# Side-chain recognition between an antibody Fv and YcgZ

A glutamate near the end of a helix in YcgZ, a probable two-component-system connector protein from Escherichia coli, meets both chains of the antibody Fv examined here. Beside it lie a hydrophobic helical surface and a short loop.

Target sequence: MHQNSVTLDSAGAITRYFAKANLHTQQETLGEIVTEILKDGRNLSRKSLCAKLLCRLEHATGEEEQKHYNALIGLLFE

Starting Fv: VH: QVQLVQSGAEVKKPGASVKVSCKASGYDVNTSLVHWVRQAPGQGLEWMGYILHDDIIIKYNEKFKGKATMTSDTSASTAYMELSSLRSDDTAVYYCARRYIFDRYLDYWGQGTTVTVSS VL: DIVMTQSPSTLSASVGDRVTITCKASQSVYKNLAWYQQKPGKAPKLLISDASTLQSGVPSRFSGSGSGTEFTLTISSLQPDDFATYFCQQYVYHPLTFGQGTKLEIK

Structure prediction before any mutation:
Amino acid sequence: MHQNSVTLDSAGAITRYFAKANLHTQQETLGEIVTEILKDGRNLSRKSLCAKLLCRLEHATGEEEQKHYNALIGLLFE
Amino acid sequence: QVQLVQSGAEVKKPGASVKVSCKASGYDVNTSLVHWVRQAPGQGLEWMGYILHDDIIIKYNEKFKGKATMTSDTSASTAYMELSSLRSDDTAVYYCARRYIFDRYLDYWGQGTTVTVSS
Amino acid sequence: DIVMTQSPSTLSASVGDRVTITCKASQSVYKNLAWYQQKPGKAPKLLISDASTLQSGVPSRFSGSGSGTEFTLTISSLQPDDFATYFCQQYVYHPLTFGQGTKLEIK
Repeated sequence: MHQNSVTLDSAGAITRYFAKANLHTQQETLGEIVTEILKDGRNLSRKSLCAKLLCRLEHATGEEEQKHYNALIGLLFE
Repeated sequence: QVQLVQSGAEVKKPGASVKVSCKASGYDVNTSLVHWVRQAPGQGLEWMGYILHDDIIIKYNEKFKGKATMTSDTSASTAYMELSSLRSDDTAVYYCARRYIFDRYLDYWGQGTTVTVSS
Repeated sequence: DIVMTQSPSTLSASVGDRVTITCKASQSVYKNLAWYQQKPGKAPKLLISDASTLQSGVPSRFSGSGSGTEFTLTISSLQPDDFATYFCQQYVYHPLTFGQGTKLEIK
């Protein structure tokens, strides 16, 4: 099994990701997504964050909303 | 160098199952989704759904829920699609295609797997 | 479901011709539209994304335009390699949907 993905998603890695999200709108979206992940009983990780962002991108209808979610996804994979 | 190589053609009887594989190379599979698209003989393209490796995100076209099951093996860089309870109208070429996570279009396609269902 | 309607269904043309293929969406897909080329027995190949962005390695004689509900693919000077079937595809709403295809044939 791929043990490295669990280790790479440590609190430090998540903290560094959040530090890259400098816009108020980015911070609001991340707050919503973290809340959803935790309410689902799931671990906070780059993969669980990516999953939520992809779901939102699939439902996005305008260019600005799509740019917003793509920017947040981009920060995960730098 | 992005490449998707699919498993070979299959001939099946009605009621059987088939599992099509799609092996990726030349990119990090964790940064892309794999979409499945079918094309019946002489027909257009029909989207079936997608999977992100490690089964974190799976979306099906409602038309294929219960018919298709998508899975993946990240260590083998391979996505799978299983079709169950095959009928003659499941005869088609089945493509896998890559979607880079930052885009929404399908930039690289596998060569296709022909599934023929006949009695 | 978003219906993508292409016209014409079949187009006969000669080498050197300028050809235009249209794609109409049943509701706005903004600029979230791709064009694919498919030759017999082969997988589709992405030509254009986001309505007008030419993909790497695609000849400059291909161009795309449009937004909202109406889109065009233009080949400015048709070459022998361009005889194929062309599909548009929207990627805004699930299920993702393709146009029925336009077969471009040699005259």

Nothing here is measured; structures and outcomes alike are computed. Numbering is sequential along each chain, and residues without a heavy-chain or light-chain label belong to the target.

At the outset, that glutamate, Glu58, forms a salt bridge with heavy-chain Arg99 and touches heavy-chain Tyr50 and light-chain His94. CDR-H3 covers Leu54, Ile73 and Phe77, CDR-H2 reaches Lys47, and the light chain rests on Thr61. Each variant is built on, and compared with, the best design so far, called the incumbent.

## Light-chain N32V + Y93Q

Carrying N32V + Y93Q, the binder is predicted to attach less firmly, so the starting design stays. In the incumbent, light-chain Asn32 hydrogen-bonds to Gln66 and light-chain Tyr93 lies against Thr61. A valine side chain cannot supply that bond, but the variant has no reliable pose to confirm this explanation.

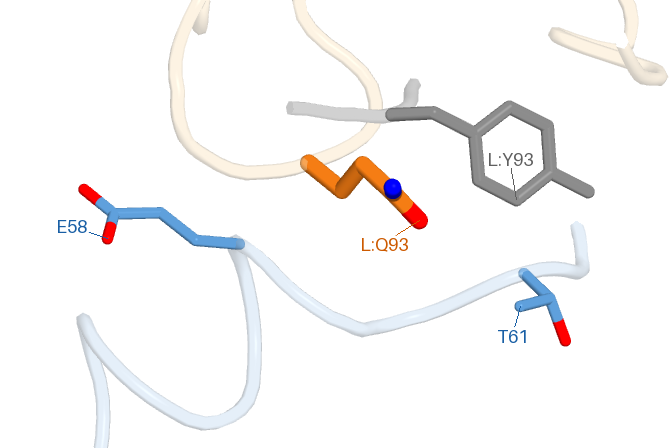
Light-chain Y93Q beside Glu58 and Thr61, with the old side chain gray, the new one orange and target residues blue. The close-ups each come from a single predicted structure, whose polar contacts are dashed; a bond that most other predictions lack is treated as absent in the text.

## Heavy-chain I56W + F102A

In the model, I56W + F102A renders the binder stickier, and both substitutions are kept. Heavy-chain Trp56 offers Lys47 a broader surface than isoleucine does. Heavy-chain Ala102 gives up the ring's contacts with Ile73, Gly74 and Phe77, while its backbone gains a hydrogen bond to Asn70. Either change could account for the gain.

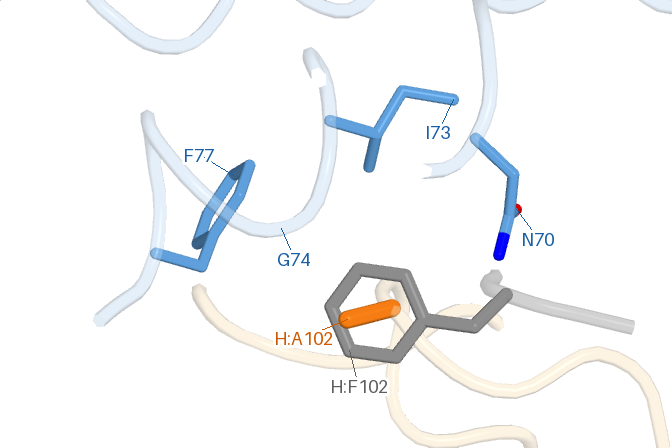
Heavy-chain F102A with target Asn70, Ile73, Gly74 and Phe77.

## Light-chain H94K

With H94K present, the binder's predicted hold stays about the same, and the histidine is retained. Lysine replaces packing against Glu58 with a salt bridge. The pose shifts, however: heavy-chain Tyr50 gains contacts while heavy-chain Ala102 loses its bond to Asn70, so gains and losses may cancel.

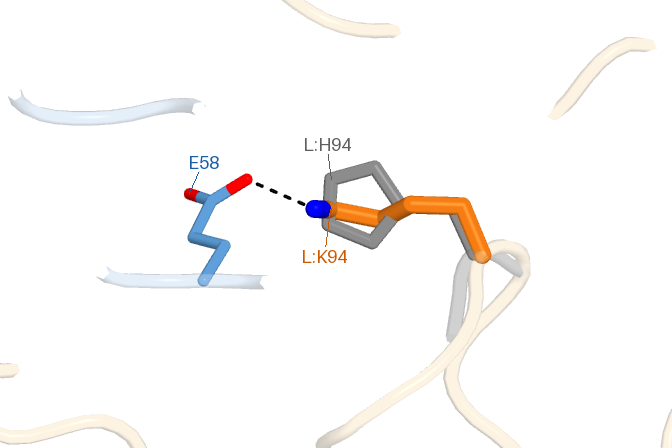
Light-chain H94K at target Glu58, with the old binder laid onto the new pose.

## Heavy-chain A102F + R104K

For binding, A102F + R104K is predicted to surpass the incumbent, and the pair carries forward. In a shifted pose, heavy-chain Phe102 keeps the backbone bond to Asn70 and adds packing against Asn70, Ile73 and Gly74. Where arginine rests on Leu57 and Asn70, heavy-chain Lys104 hydrogen-bonds to the backbone of Leu57, Glu58 and Ala60. Its ammonium group plausibly suits the carbonyls exposed at the helix end.

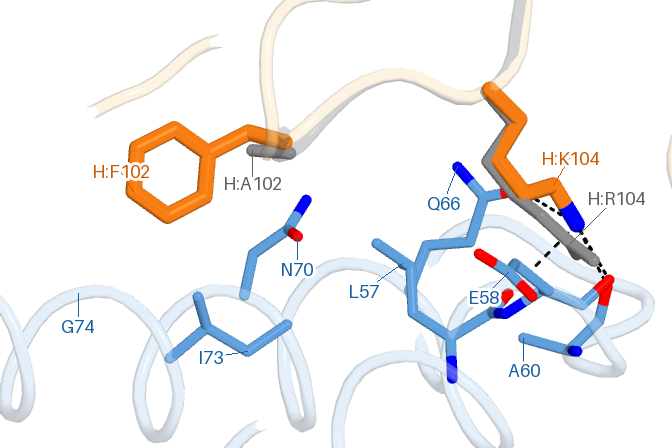
Heavy-chain A102F + R104K near target Leu57, Glu58, Ala60, Asn70 and Ile73, with the old binder superimposed on the new pose.

## Heavy-chain W56D + light-chain N32L

With W56D + N32L, predicted binding moves steeply downward, and the incumbent stands. Heavy-chain Trp56 spans Arg46, Lys47, Cys50 and Phe77, whereas aspartate reaches only Lys47, albeit with a salt bridge. Light-chain Leu32 settles against Thr61, which asparagine only grazes. Lost aromatic coverage may outweigh the new charge pair, though the leucine could share responsibility.

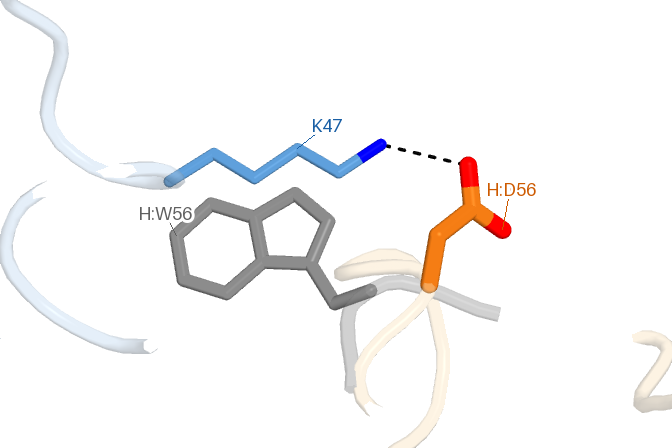
Heavy-chain W56D at target Lys47, with the old binder laid onto the new pose.

## Heavy-chain Y50Q + light-chain H94K

The Y50Q + H94K variant is expected to bind more loosely than the incumbent and is set aside. Glutamine preserves the hydrogen bond to Glu58 but lacks the tyrosine's packing, while lysine turns the histidine's hydrogen bond into a salt bridge. Since H94K alone is neutral in an earlier background, the missing ring is the likelier cause.

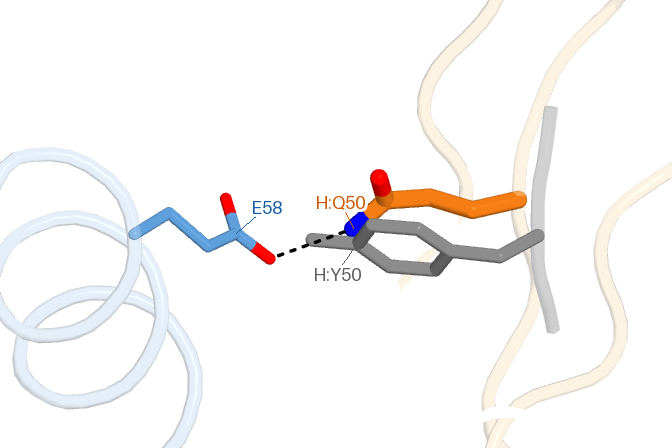
Heavy-chain Y50Q beside target Glu58.

## Heavy-chain K104R + light-chain V92T

Carrying K104R + V92T, the binder is predicted to attach far less firmly, and neither substitution is kept. Arginine retains the lysine's backbone hydrogen bonds but does not pack against Glu58, and heavy-chain Tyr50 and Arg99 lose that packing too. Light-chain Thr92 gives up the valine's close contact with His59. A poorer fit around the helix end may therefore matter even when hydrogen bonds survive.

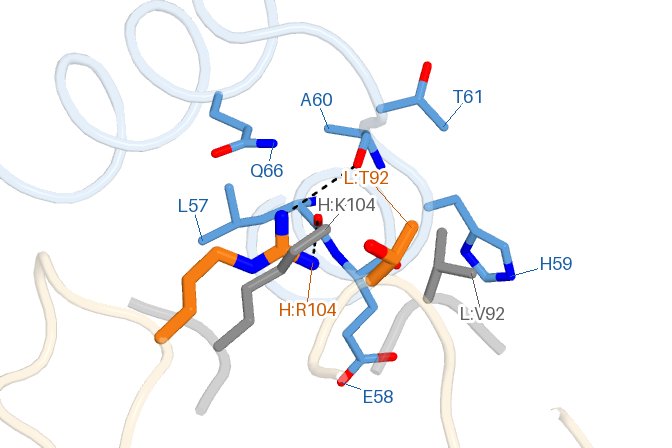
Heavy-chain K104R + light-chain V92T with target Leu57 through Thr61 and Gln66.

## Heavy-chain F102L + K104F

As modelled, F102L + K104F renders the binder much less sticky, leaving the incumbent in place. No dependable pose emerges, so any explanation is tentative. Phenylalanine cannot donate the lysine's hydrogen bonds to Leu57, Glu58 and Ala60, and leucine lacks the flat ring that lies over Ile73 and Gly74.

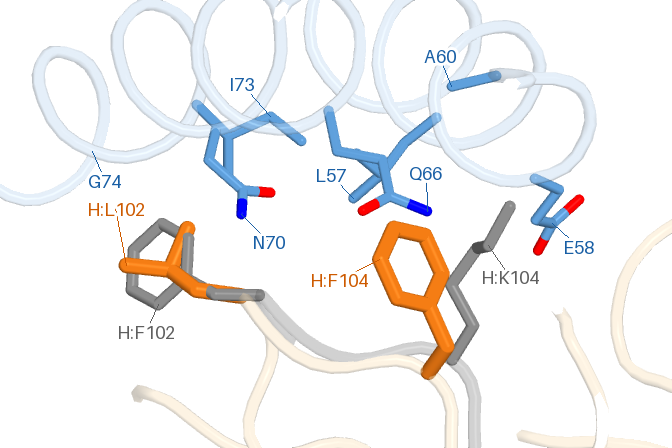
Heavy-chain F102L + K104F near target Leu57, Glu58, Ala60, Asn70, Ile73 and Gly74.

## Light-chain Q55R + V92S

With Q55R + V92S present, the binder's hold is expected to loosen, and the pair is dropped. Light-chain position 55 makes no lasting target contact with either side chain. Light-chain Ser92 merely brushes His59, where valine packs, and heavy-chain Ile101 loses contact with Leu54. Reduced packing is a plausible cause, although the arginine could act indirectly.

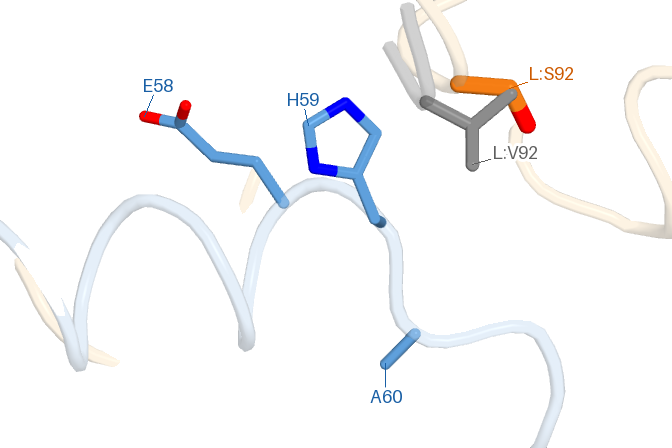
Light-chain V92S beside target Glu58, His59 and Ala60.

## Light-chain Y91K + H94R

Under Y91K + H94R, computed binding falls sharply, and the incumbent remains. Before the change, light-chain Tyr91 skims Glu58 and light-chain His94 hydrogen-bonds to it. The variant cannot be placed with confidence. Added cations might crowd a glutamate already paired with heavy-chain Arg99, but this is conjecture.

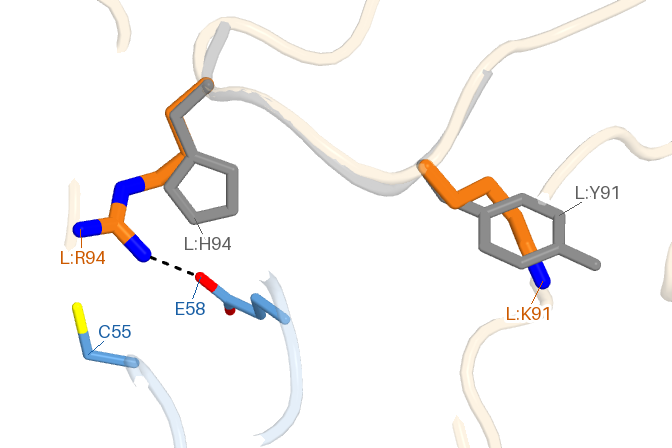
Light-chain Y91K + H94R with target Cys55 and Glu58.

## Heavy-chain F102W + light-chain V92S

The F102W + V92S variant is predicted to be far looser than the incumbent and is discarded. Its pose is uncertain. Tryptophan may be too bulky for the phenylalanine's seat on Asn70, Ile73 and Gly74, while serine may again forfeit the valine's contact with His59.

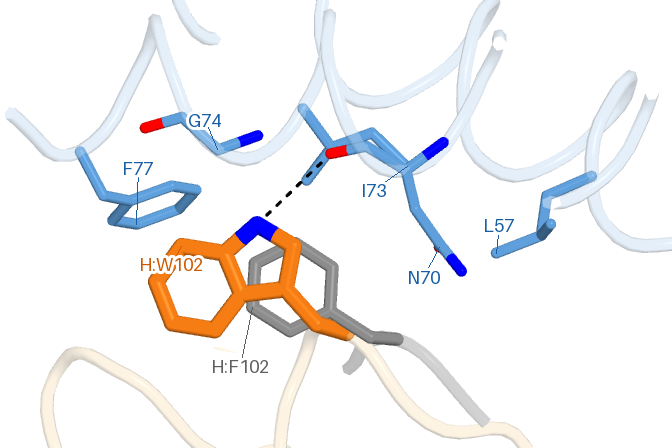
Heavy-chain F102W among target Leu57, Asn70, Ile73, Gly74 and Phe77.

## Light-chain Y93D

Carrying Y93D, the binder is predicted to attach more firmly and becomes the incumbent. Tyrosine hardly reaches His59, whereas aspartate lies against it and forms a hydrogen bond. Light-chain Asn32 also gains a bond to the Ala60 backbone, although light-chain Val92 loses its packing on His59. The gain belongs to this one substitution, probably because a short acceptor suits the imidazole.

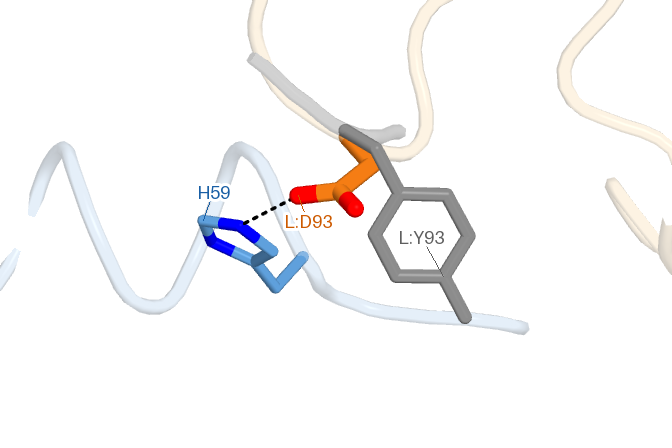
Light-chain Y93D at target His59.

## Heavy-chain D55L + light-chain V92N

In the prediction, D55L + V92N renders the binder stickier, and both substitutions are adopted. Heavy-chain Asp55 only grazes Lys47; leucine nestles against Lys47 and Cys50, and its backbone hydrogen-bonds to Lys47. It appears to take over from heavy-chain Trp56, which loses its packing there. Light-chain position 92 remains peripheral, so the contacts point to the leucine without isolating its effect.

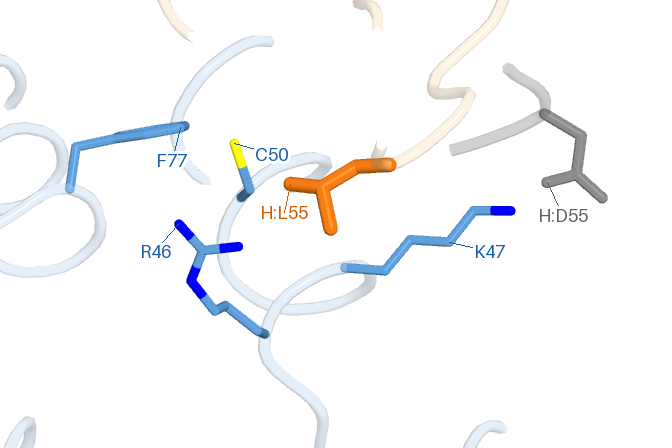
Heavy-chain D55L near target Arg46, Lys47, Cys50 and Phe77, with the old binder superimposed on the new pose.

## Heavy-chain L52K + W56Y

With L52K + W56Y present, the predicted hold loosens greatly, and the incumbent is retained. Heavy-chain Leu52 sits at the fringe of Cys50, Leu54 and Phe77, whereas lysine presses onto Cys50 and Phe77. Tyrosine, like the tryptophan, scarcely meets Lys47. Heavy-chain Thr31, Leu55 and Ile57 each lose some packing, suggesting that a charge disturbs this hydrophobic patch.

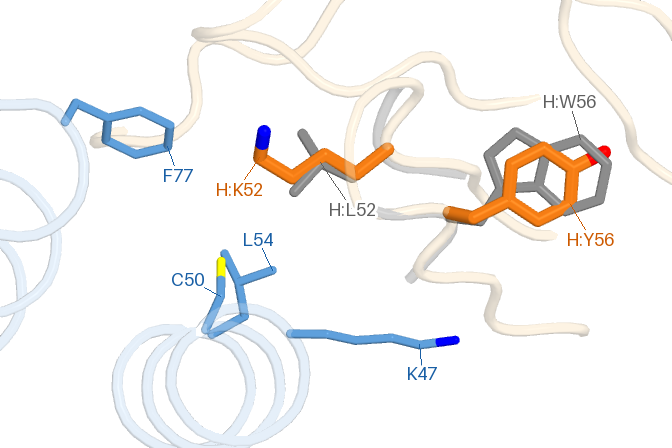
Heavy-chain L52K + W56Y with target Lys47, Cys50, Leu54 and Phe77.

## Heavy-chain D55L + I56W + R104K with light-chain V92N + Y93D

The best design overall combines these substitutions. Its predicted binding is far better than that of the starting Fv, and its interface is modelled with confidence.

Final Fv: VH: QVQLVQSGAEVKKPGASVKVSCKASGYDVNTSLVHWVRQAPGQGLEWMGYILHDLWIIKYNEKFKGKATMTSDTSASTAYMELSSLRSDDTAVYYCARRYIFDKYLDYWGQGTTVTVSS VL: DIVMTQSPSTLSASVGDRVTITCKASQSVYKNLAWYQQKPGKAPKLLISDASTLQSGVPSRFSGSGSGTEFTLTISSLQPDDFATYFCQQYNDHPLTFGQGTKLEIK

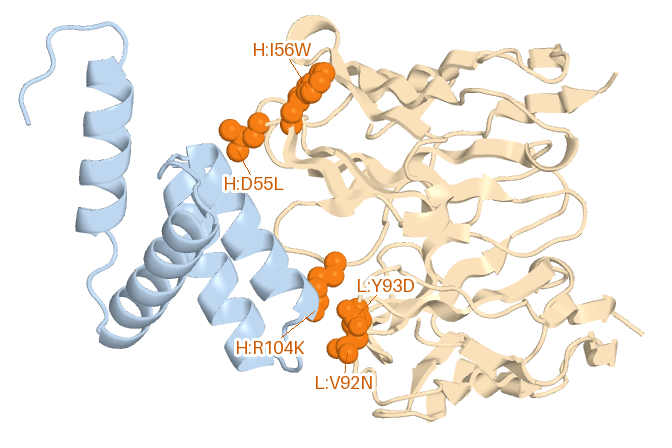
The whole final complex, with the target pale blue, the binder pale orange and side chains that differ from the start as orange spheres.

## What YcgZ asks of a binder

The predictions favor enclosing Glu58 with an aromatic hydrogen-bond donor, heavy-chain Tyr50, and a cationic partner, heavy-chain Arg99, while heavy-chain Lys104 bonds to the backbone at the helix end. Across the helical surface from Lys47 to Phe77, they favor nonpolar side chains: heavy-chain Leu55, Ile57, Ile101 and Phe102. Near the loop they prefer small polar groups, with light-chain Asp93 at His59 and light-chain Asn32 at Ala60.

They disfavor variants that bring charge to heavy-chain position 52 or 56, put cations at both light-chain positions 91 and 94, remove the ring of heavy-chain Tyr50, replace heavy-chain Lys104, or exchange heavy-chain Phe102 for leucine or tryptophan. These cautions all come from paired substitutions, so each is provisional. Across the series, an added salt bridge is no assurance of stronger predicted binding, particularly when close packing is lost.